The starting design was a 90-residue minibinder that lay against a GNAT-family acetyltransferase from Thermoproteus, with its first two helices forming most of the interface and its third touching the edge. Binding was never measured: every structure and outcome described here was computed.

Target sequence: MELDLVEITGLFEEIRRFYSYVSDESRYMRFLAAVRDPASVYKHLWSCGGRSFLVLEGRRPVAIVDVTPCGEEAEAGIVVADALQGRGYGTRIAEIFASLLPRLGFWRVKAEIYRENIKALALAKRMGAEIDCSTIVCVVRLQLATRSRAQGPLLAVI

Starting binder sequence: MTLLEMLEQLVDDYNDFGEEAHDSPRFTIEEEKQIWSGMRMLNVGHRSFRKGDRSAENLRMALDGLRILSRFNPTELARAAIGDLERRLA

The predicted pose of the binder on its target:
């Protein structure tokens, strides 16, 4: 599974095109809200300094990953095209993204995951994240590996 | 109108409002962040309430979301739902 990232920050038509492969349920899980036009959400994300990357396998769009500065942390989001979910893409993308974020200047990651999103929470746990599900929206925090902290992928900590 | 019916309509109304607010010169970036936060709280509170969650935690989520959103777009329906939630939490 070889994946390439292409930055699409500011490219609203690329957002709309990719989200045509994303069901209402997956949009809800990504945004924790029913969103009809994802480009409006991305306008906000990008105006706050956020960056977005299209994940490709060859020419096939697989996912969008987003990173938004939140103080010293990055707020992260991943959405996989519905037809490709459950095939291991999420795990591989999370590994690639975790290695990318330190190069973008981020050493800690925060995400908010709906408590019923068992698959996303399982992924966060495999990445070694701290998970606080005291409310119906779990707060997930991951300290990103450096060479001094982890000699291999974050999976070595799990 | 039941609380569930009010929340269903309010989610529709405020999702439309929130999506339009991102393109509006009426709001600062900080105000847009608050609107988005309120939308998320209302959407999560409604979905959990529809599934039967009547805990104070969930009712508070919905209430806090509506309080935020009604500061930017007050409606009679929002006022009614806030009142209902406040009575349940009293």
């Amino acid at each position: 599974m070889e994946l390439d990232l292409v930055e699409i920050t500011g490219l609203f038509e690329e957002i709309r095109r990719f989200y045509s492969y994303v069901s209402d349920e997956s949009r809800y899980m990504r945004f924790l809200a029913a969103v009809r036009d994802p480009a409006s959400v991305y306008k906000h994300l990008w105006s706050c300094g956020g960056r977005s990357f299209l994940v490709l396998e060859g020419r096939r769009p697989v996912a969008i990953v987003d990173v938004t500065p939140c103080g010293e942390e990055a707020e992260a989001g991943i959405v996989v095209a519905d037809a490709l979910q459950g095939r291991g893409y999420g795990t591989r993308i999370a590994e690639i993204f975790a290695s990318l974020l330190p190069r973008l200047g981020f050493w800690r990651v925060k995400a908010e995951i709906y408590r019923e999103n068992i698959k996303a929470l399982a992924l966060a746990k495999r990445m070694g994240a701290e998970i606080d599900c005291s409310t119906i929206v779990c707060v997930v925090r991951l300290q990103l590996a450096t060479r001094s902290r982890a000699q291999g992928p974050l999976l070595a900590v799990i | 109108m039941t609380l569930l019916e009010m929340l269903e309509q309010l989610v529709d109304d405020y999702n439309d409002f929130g999506e339009e607010a991102h393109d509006s010169p009426r709001f600062t970036i900080e105000e847009e962040k608050q609107i988005w936060s309120g939308m998320r709280m209302l959407n999560v509170g409604h979905r959990s309430f529809r599934k039967g969650d009547r805990s104070a935690e969930n009712l508070r989520m919905a209430l806090d979301g509506l309080r935020i959103l009604s500061r930017f777009n007050p409606t009679e329906l929002a006022r009614a739902a806030i009142g209902d939630l406040e009575r349940r939490l009293a």

Helix 1 of the binder followed the target's loop around Ala34 and Arg36 and the adjoining helix bearing Val41, Lys43 and His44. On helix 2, Trp36 rested against target Phe31, Val35 and Val41, while Arg40, Arg47 and Lys51 paired with target Glu112, Glu25 and Glu116, respectively. Each round applied one or more edits to the template, meaning the best binder design up to that point.

Round 1 made the edit R47Y in helix 2, and the variant was predicted to bind worse. The arginine had formed a salt bridge with target Glu25 while lying against Tyr28 and Tyr114. The tyrosine variant could not be placed reliably, but loss of the charge pair was a plausible cause.

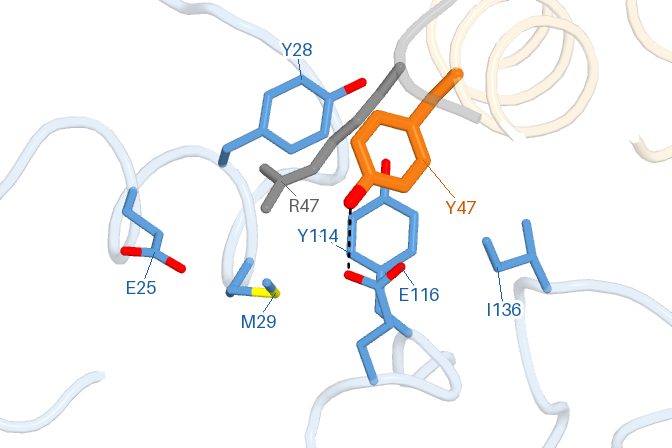
The R47Y site, with the old side chain in gray, the new one in orange, and target residues including Glu25, Tyr28 and Tyr114 in blue. Only one of the repeated predictions is pictured each time, with dashes for its possible hydrogen bonds; the text follows the consensus of the predictions, so the two can differ.

In round 2, E19N in helix 1 was expected to hurt binding. Glu19 had touched target Val35 and hydrogen-bonded to the backbone of Arg36. Asparagine is shorter and uncharged, but without a dependable model of the complex it was unclear which difference mattered.

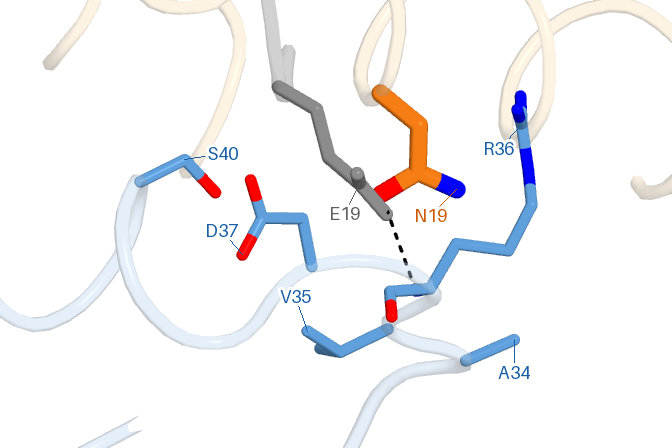
E19N beside target Val35, Arg36 and Asp37.

Round 3 tried S48W in helix 2, giving what was expected to be a weaker binder. The serine had hydrogen-bonded to target Tyr114. No trustworthy arrangement emerged for the tryptophan, whose large ring may have been hard to accommodate there.

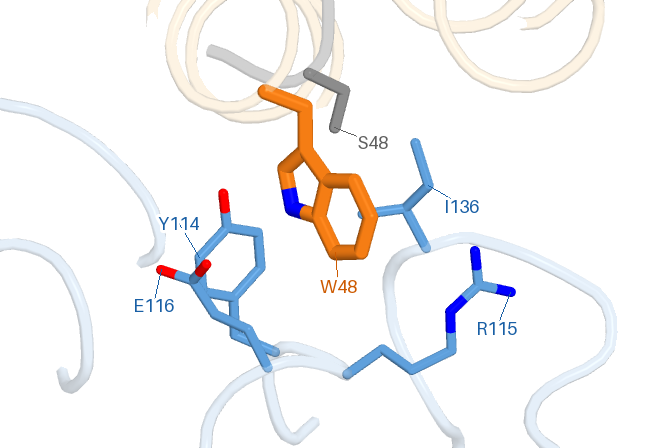
S48W with target Tyr114, Arg115, Glu116 and Ile136.

R47N, in round 4, was predicted to bind worse, so the starting design remained the template. The variant's position on the target was uncertain. An aromatic and a small polar replacement had now both fallen short, suggesting that the site favored a long, positive side chain able to reach target Glu25.

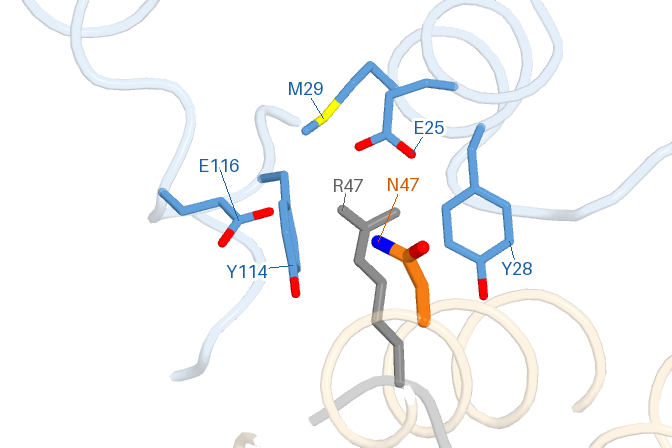
R47N near target Glu25, Tyr28 and Tyr114.

Round 5 introduced G18F in helix 1, and the result was expected to be a far stronger binder. Glycine had made no consistent contact, whereas the phenyl ring lay against target Val41 and His44. Binder His22 also gained a backbone hydrogen bond with target Lys43. The new nonpolar packing apparently outweighed the losses nearby: Glu19 gave up its contacts with target Val35 and Arg36, and Glu32 its hydrogen bond to target His44. This variant became the template.

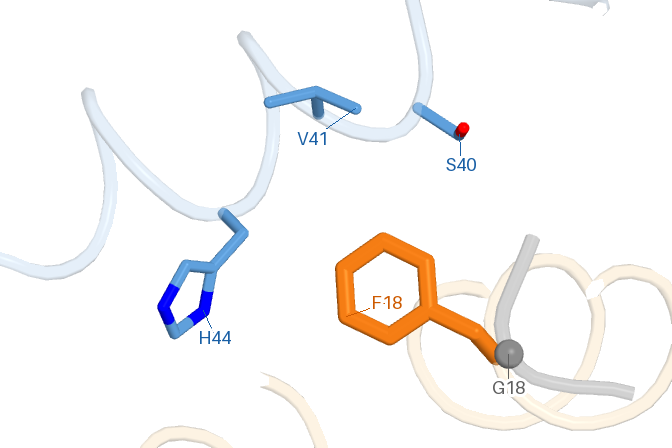
G18F with target Ser40, Val41 and His44.

The helix 2 edit of round 6, E32K, was expected to help and was carried forward. Glutamate had only grazed target His44 and Ser47, and lysine merely brushed His44, while binder Trp36 lost contact with target Phe31 and Ala33. These contacts did not explain the gain.

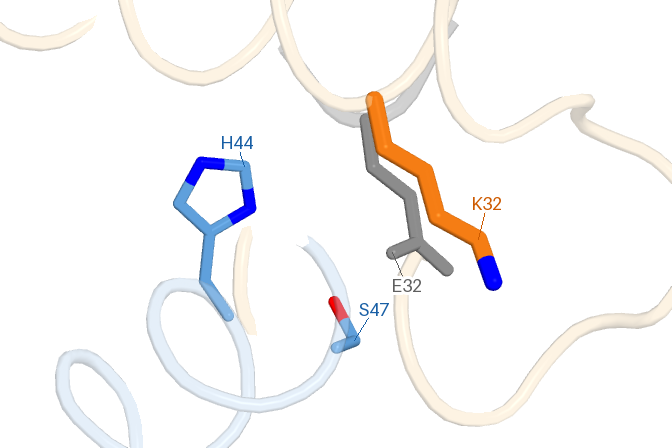
E32K near target His44 and Ser47.

With R40M in round 7, the design was predicted to bind far worse. From helix 2, Arg40 had paired with target Glu112, hydrogen-bonded to the backbone of Phe31 and leaned on Leu32. The variant gave no reliable complex. Methionine offers a long nonpolar chain but no charge, so the missing salt bridge was a likely cause.

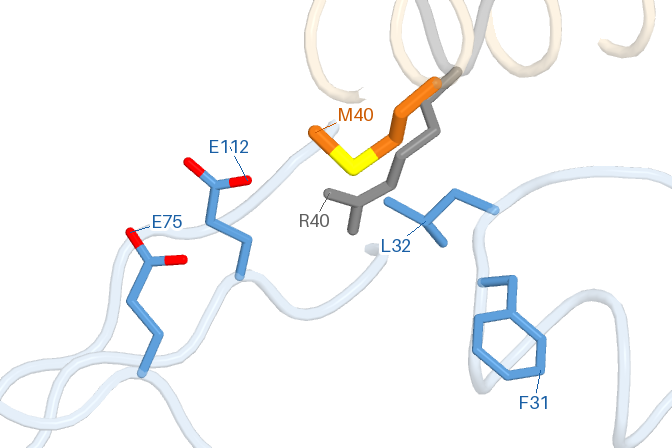
R40M among target Phe31, Leu32, Glu75 and Glu112.

Round 8 placed H22Y in helix 1 and was expected to yield a much weaker binder. Histidine had both packed against and hydrogen-bonded to target His44; tyrosine made those contacts with Lys43 instead. The larger ring may have been unable to stay against His44.

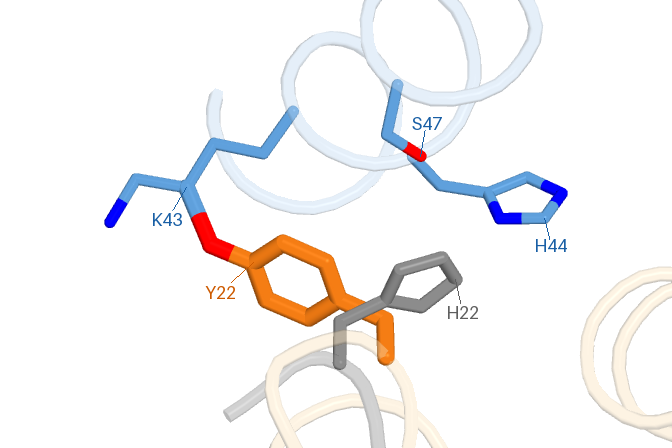
H22Y beside target Lys43, His44 and Ser47.

Round 9 combined E19I and R40L, a pair expected to hurt greatly. In the template, Glu19 touched target Ser40 and sat near the like-charged Asp37, while Arg40 held its salt bridge to target Glu112. The variant could not be positioned with confidence, and the two effects could not be separated, although removing the charge at position 40 echoed round 7.

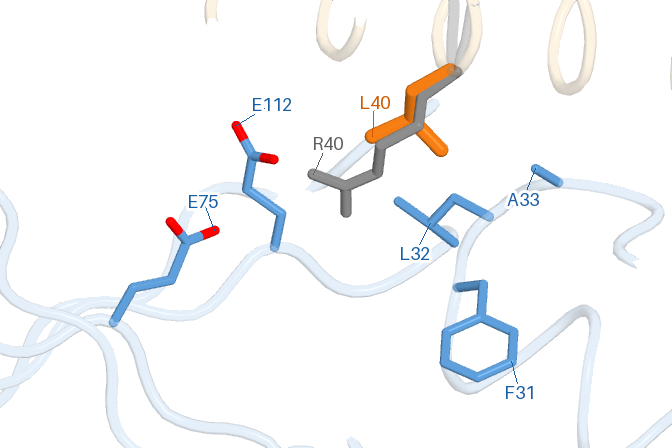
R40L, laid onto the earlier design's pose, with target Phe31, Leu32 and Glu112.

S48A, in round 10, was predicted to leave binding about the same and was not kept. Alanine gave up the hydrogen bond to target Tyr114 and scarcely reached Ile136. That bond therefore seemed dispensable, which pointed to bulk as the trouble with tryptophan in round 3.

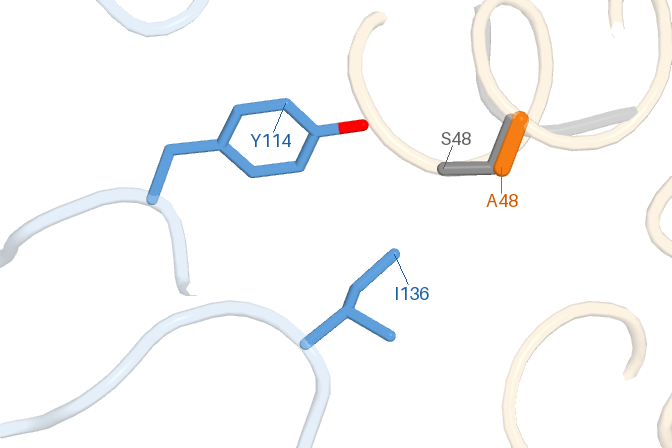
S48A with target Tyr114 and Ile136.

Round 11 tested R40K, and the variant was predicted to bind about as well as the template, which kept its arginine. Lysine lost the hydrogen bond to the backbone of target Phe31 but preserved the Leu32 contact and the Glu112 salt bridge; binder Trp36 also regained contact with target Ala33. Set beside methionine, this suggested that positive charge was the main requirement at position 40.

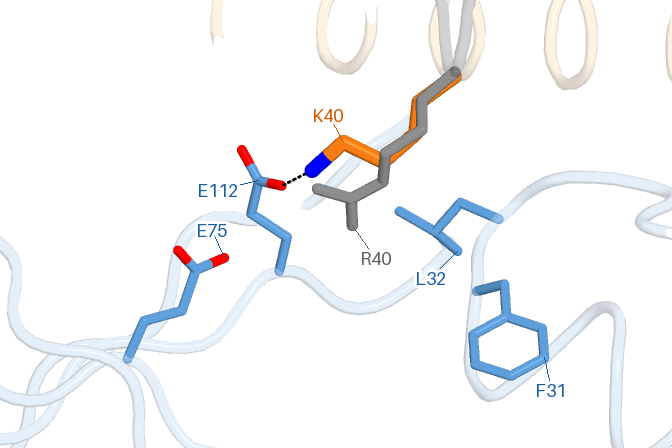
R40K among target Phe31, Leu32, Glu75 and Glu112.

In round 12, N15H in helix 1 was expected to weaken binding. Asparagine had hydrogen-bonded to the backbone of target Ala34. Histidine instead packed against and hydrogen-bonded to Arg36, an exchange that apparently did not repay the loss.

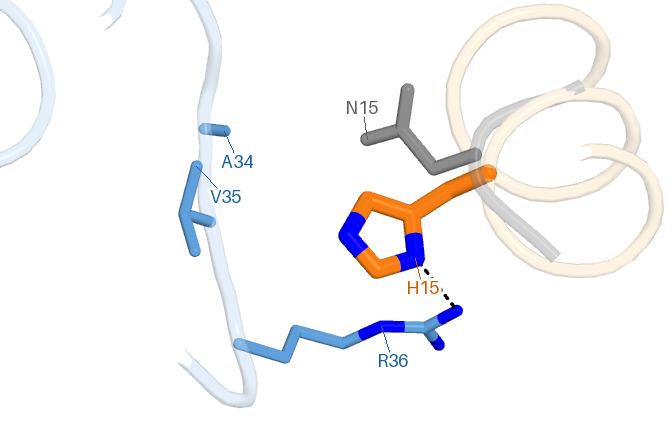
N15H beside target Ala34, Val35 and Arg36.

Round 13 made N15W, which was predicted to bind better and became the template. Tryptophan kept the hydrogen bond to target Ala34 and spread across Ala33, Ala34, Val35, Arg36 and Val41. Elsewhere, binder Glu19 gained a salt bridge with target Arg36, and Trp36 returned to target Phe31. Broad coverage of the loop probably distinguished the indole from histidine's smaller ring.

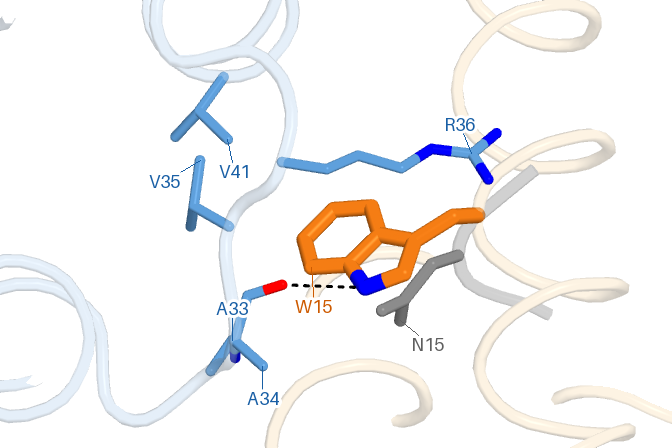
N15W with target Ala33, Ala34, Val35, Arg36 and Val41.

H22V and M39F came together in round 14 and were jointly expected to help. Valine gave up histidine's hydrogen bond but, unlike tyrosine, stayed against target His44 while also touching Lys43. On helix 2, phenylalanine reached target Ala33, where methionine had made no lasting contact. Binder Trp15 shifted from target Ala33 and Ala34 toward Asp37 and Ser40, losing its hydrogen bond, and Asp12 gained a backbone hydrogen bond with target Arg36. Added nonpolar packing may have been responsible, though neither edit could be credited alone. Both entered the template.

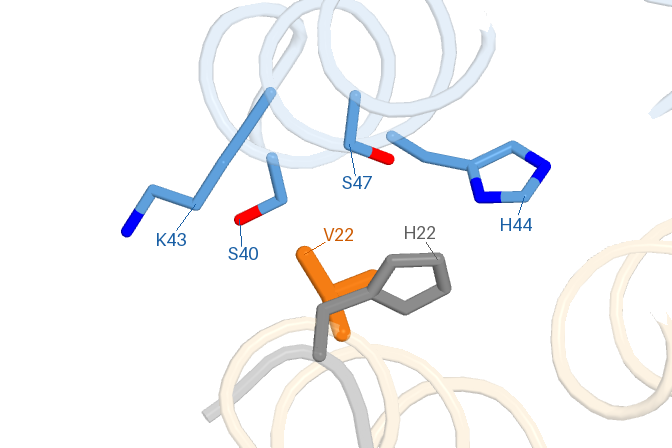
H22V near target Ser40, Lys43 and His44.

Round 15 brought D23E to helix 1, with essentially no change in predicted binding. Either acid lay against target Lys43 and formed a salt bridge with it, the flexible lysine presumably accommodating both lengths. The template retained aspartate.

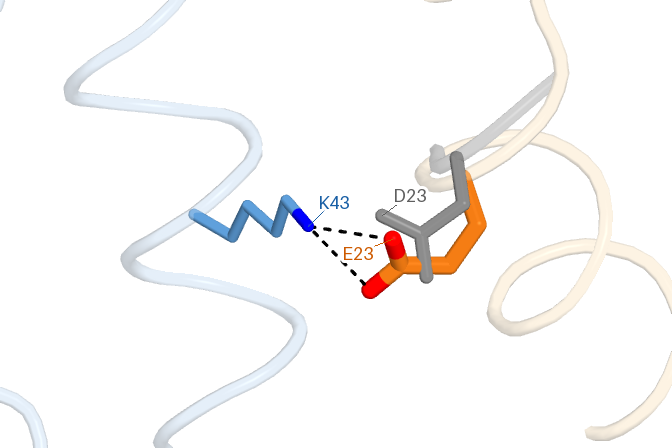
D23E with target Lys43.

The variant of round 16, carrying W15R and W36I, was expected to be a far weaker binder. Arg15 recovered the hydrogen bond to target Ala34 but covered less of the surrounding surface and put a positive charge beside Arg36. Ile36 touched only target His44, where tryptophan had also reached Phe31 and Val41. Among other shifts, binder Phe18 left target His44, while Glu19 gained contacts with target Arg36. Lost aromatic packing and charge repulsion were both plausible causes, and the share of each edit was unknown.

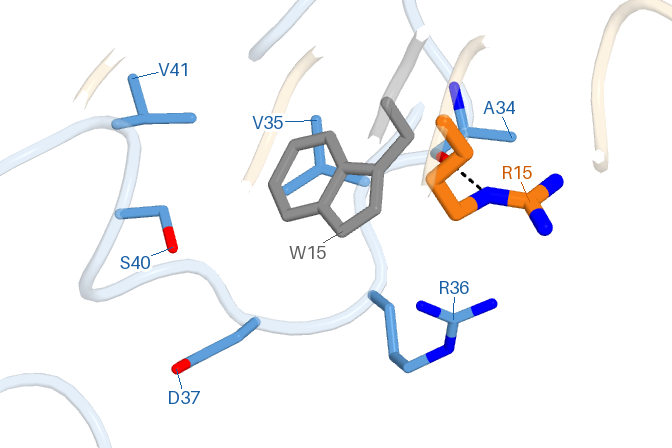
W15R among target Ala34, Val35, Arg36 and Asp37.

In round 17, D16R in helix 1 was predicted to make little difference and was not adopted. It replaced a salt bridge to target Arg36 with a close approach of like charges. Binder Asp12, a helical turn away, formed its own salt bridge with Arg36, which may have offset the reversal.

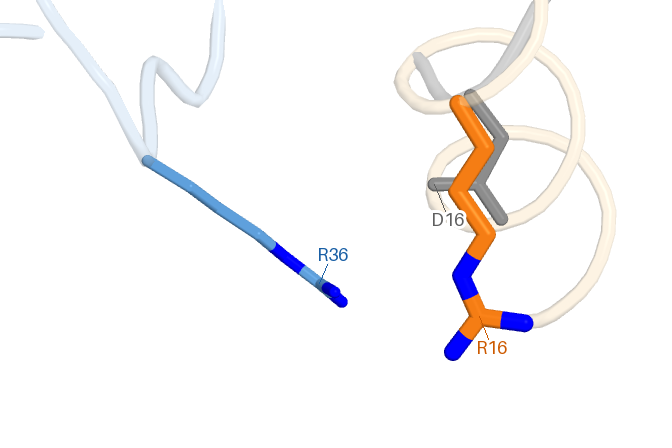
D16R beside target Arg36.

F39Y, in round 18, was expected neither to help nor to hurt appreciably, and phenylalanine stayed. Tyrosine kept the contact with target Ala33 and added a hydrogen bond to the backbone of Ala34, while binder Val44 gained a backbone hydrogen bond with target Tyr28. Such bonds replace ones to water, which may be why they brought no clear benefit.

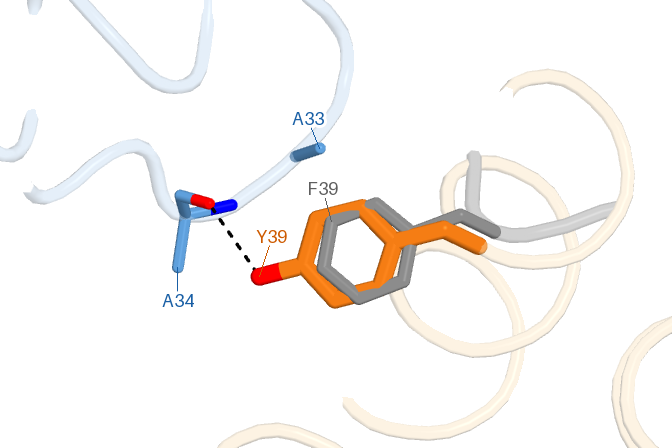
F39Y with target Ala33 and Ala34.

The best design overall was the template from round 14, carrying N15W, G18F, H22V, E32K and M39F. It was predicted to bind far better than the start, and its interface was modelled with confidence.

Final binder sequence: MTLLEMLEQLVDDYWDFFEEAVDSPRFTIEEKKQIWSGFRMLNVGHRSFRKGDRSAENLRMALDGLRILSRFNPTELARAAIGDLERRLA

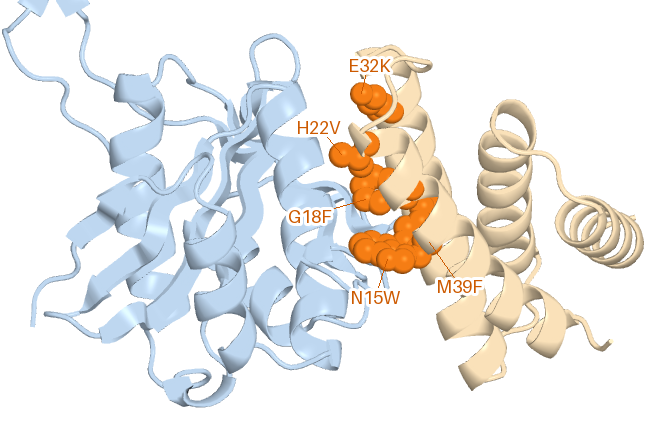
The whole final complex, with the target in pale blue, the binder in pale orange and the side chains that differ from the start as orange spheres.

Against this target, the predictions favored a binder that joined aromatic packing to well-placed positive charge. The surface from target Phe31 to His44 was best served by large rings at binder positions 15 and 18, with Phe18 giving the largest gain. Trp36, Phe39 and a compact Val22 completed that patch, although their individual contributions were not isolated. Along helix 2, the predictions favored arginine or lysine at position 40, facing target Glu112, and arginine at 47, facing Glu25. Binder Asn43, Val44 and Lys51 also contacted the target but were never varied. Lysine was preferred to glutamate at 32 for no evident structural reason.

There was latitude for either charge at binder position 16, either acid at 23, phenylalanine or tyrosine at 39, and serine or alanine at 48. The predictions argued against uncharged replacements at 40 or 47, a bulky ring at 48, tyrosine at 22, histidine at 15, asparagine at 19, and giving up the tryptophans at 15 and 36 together.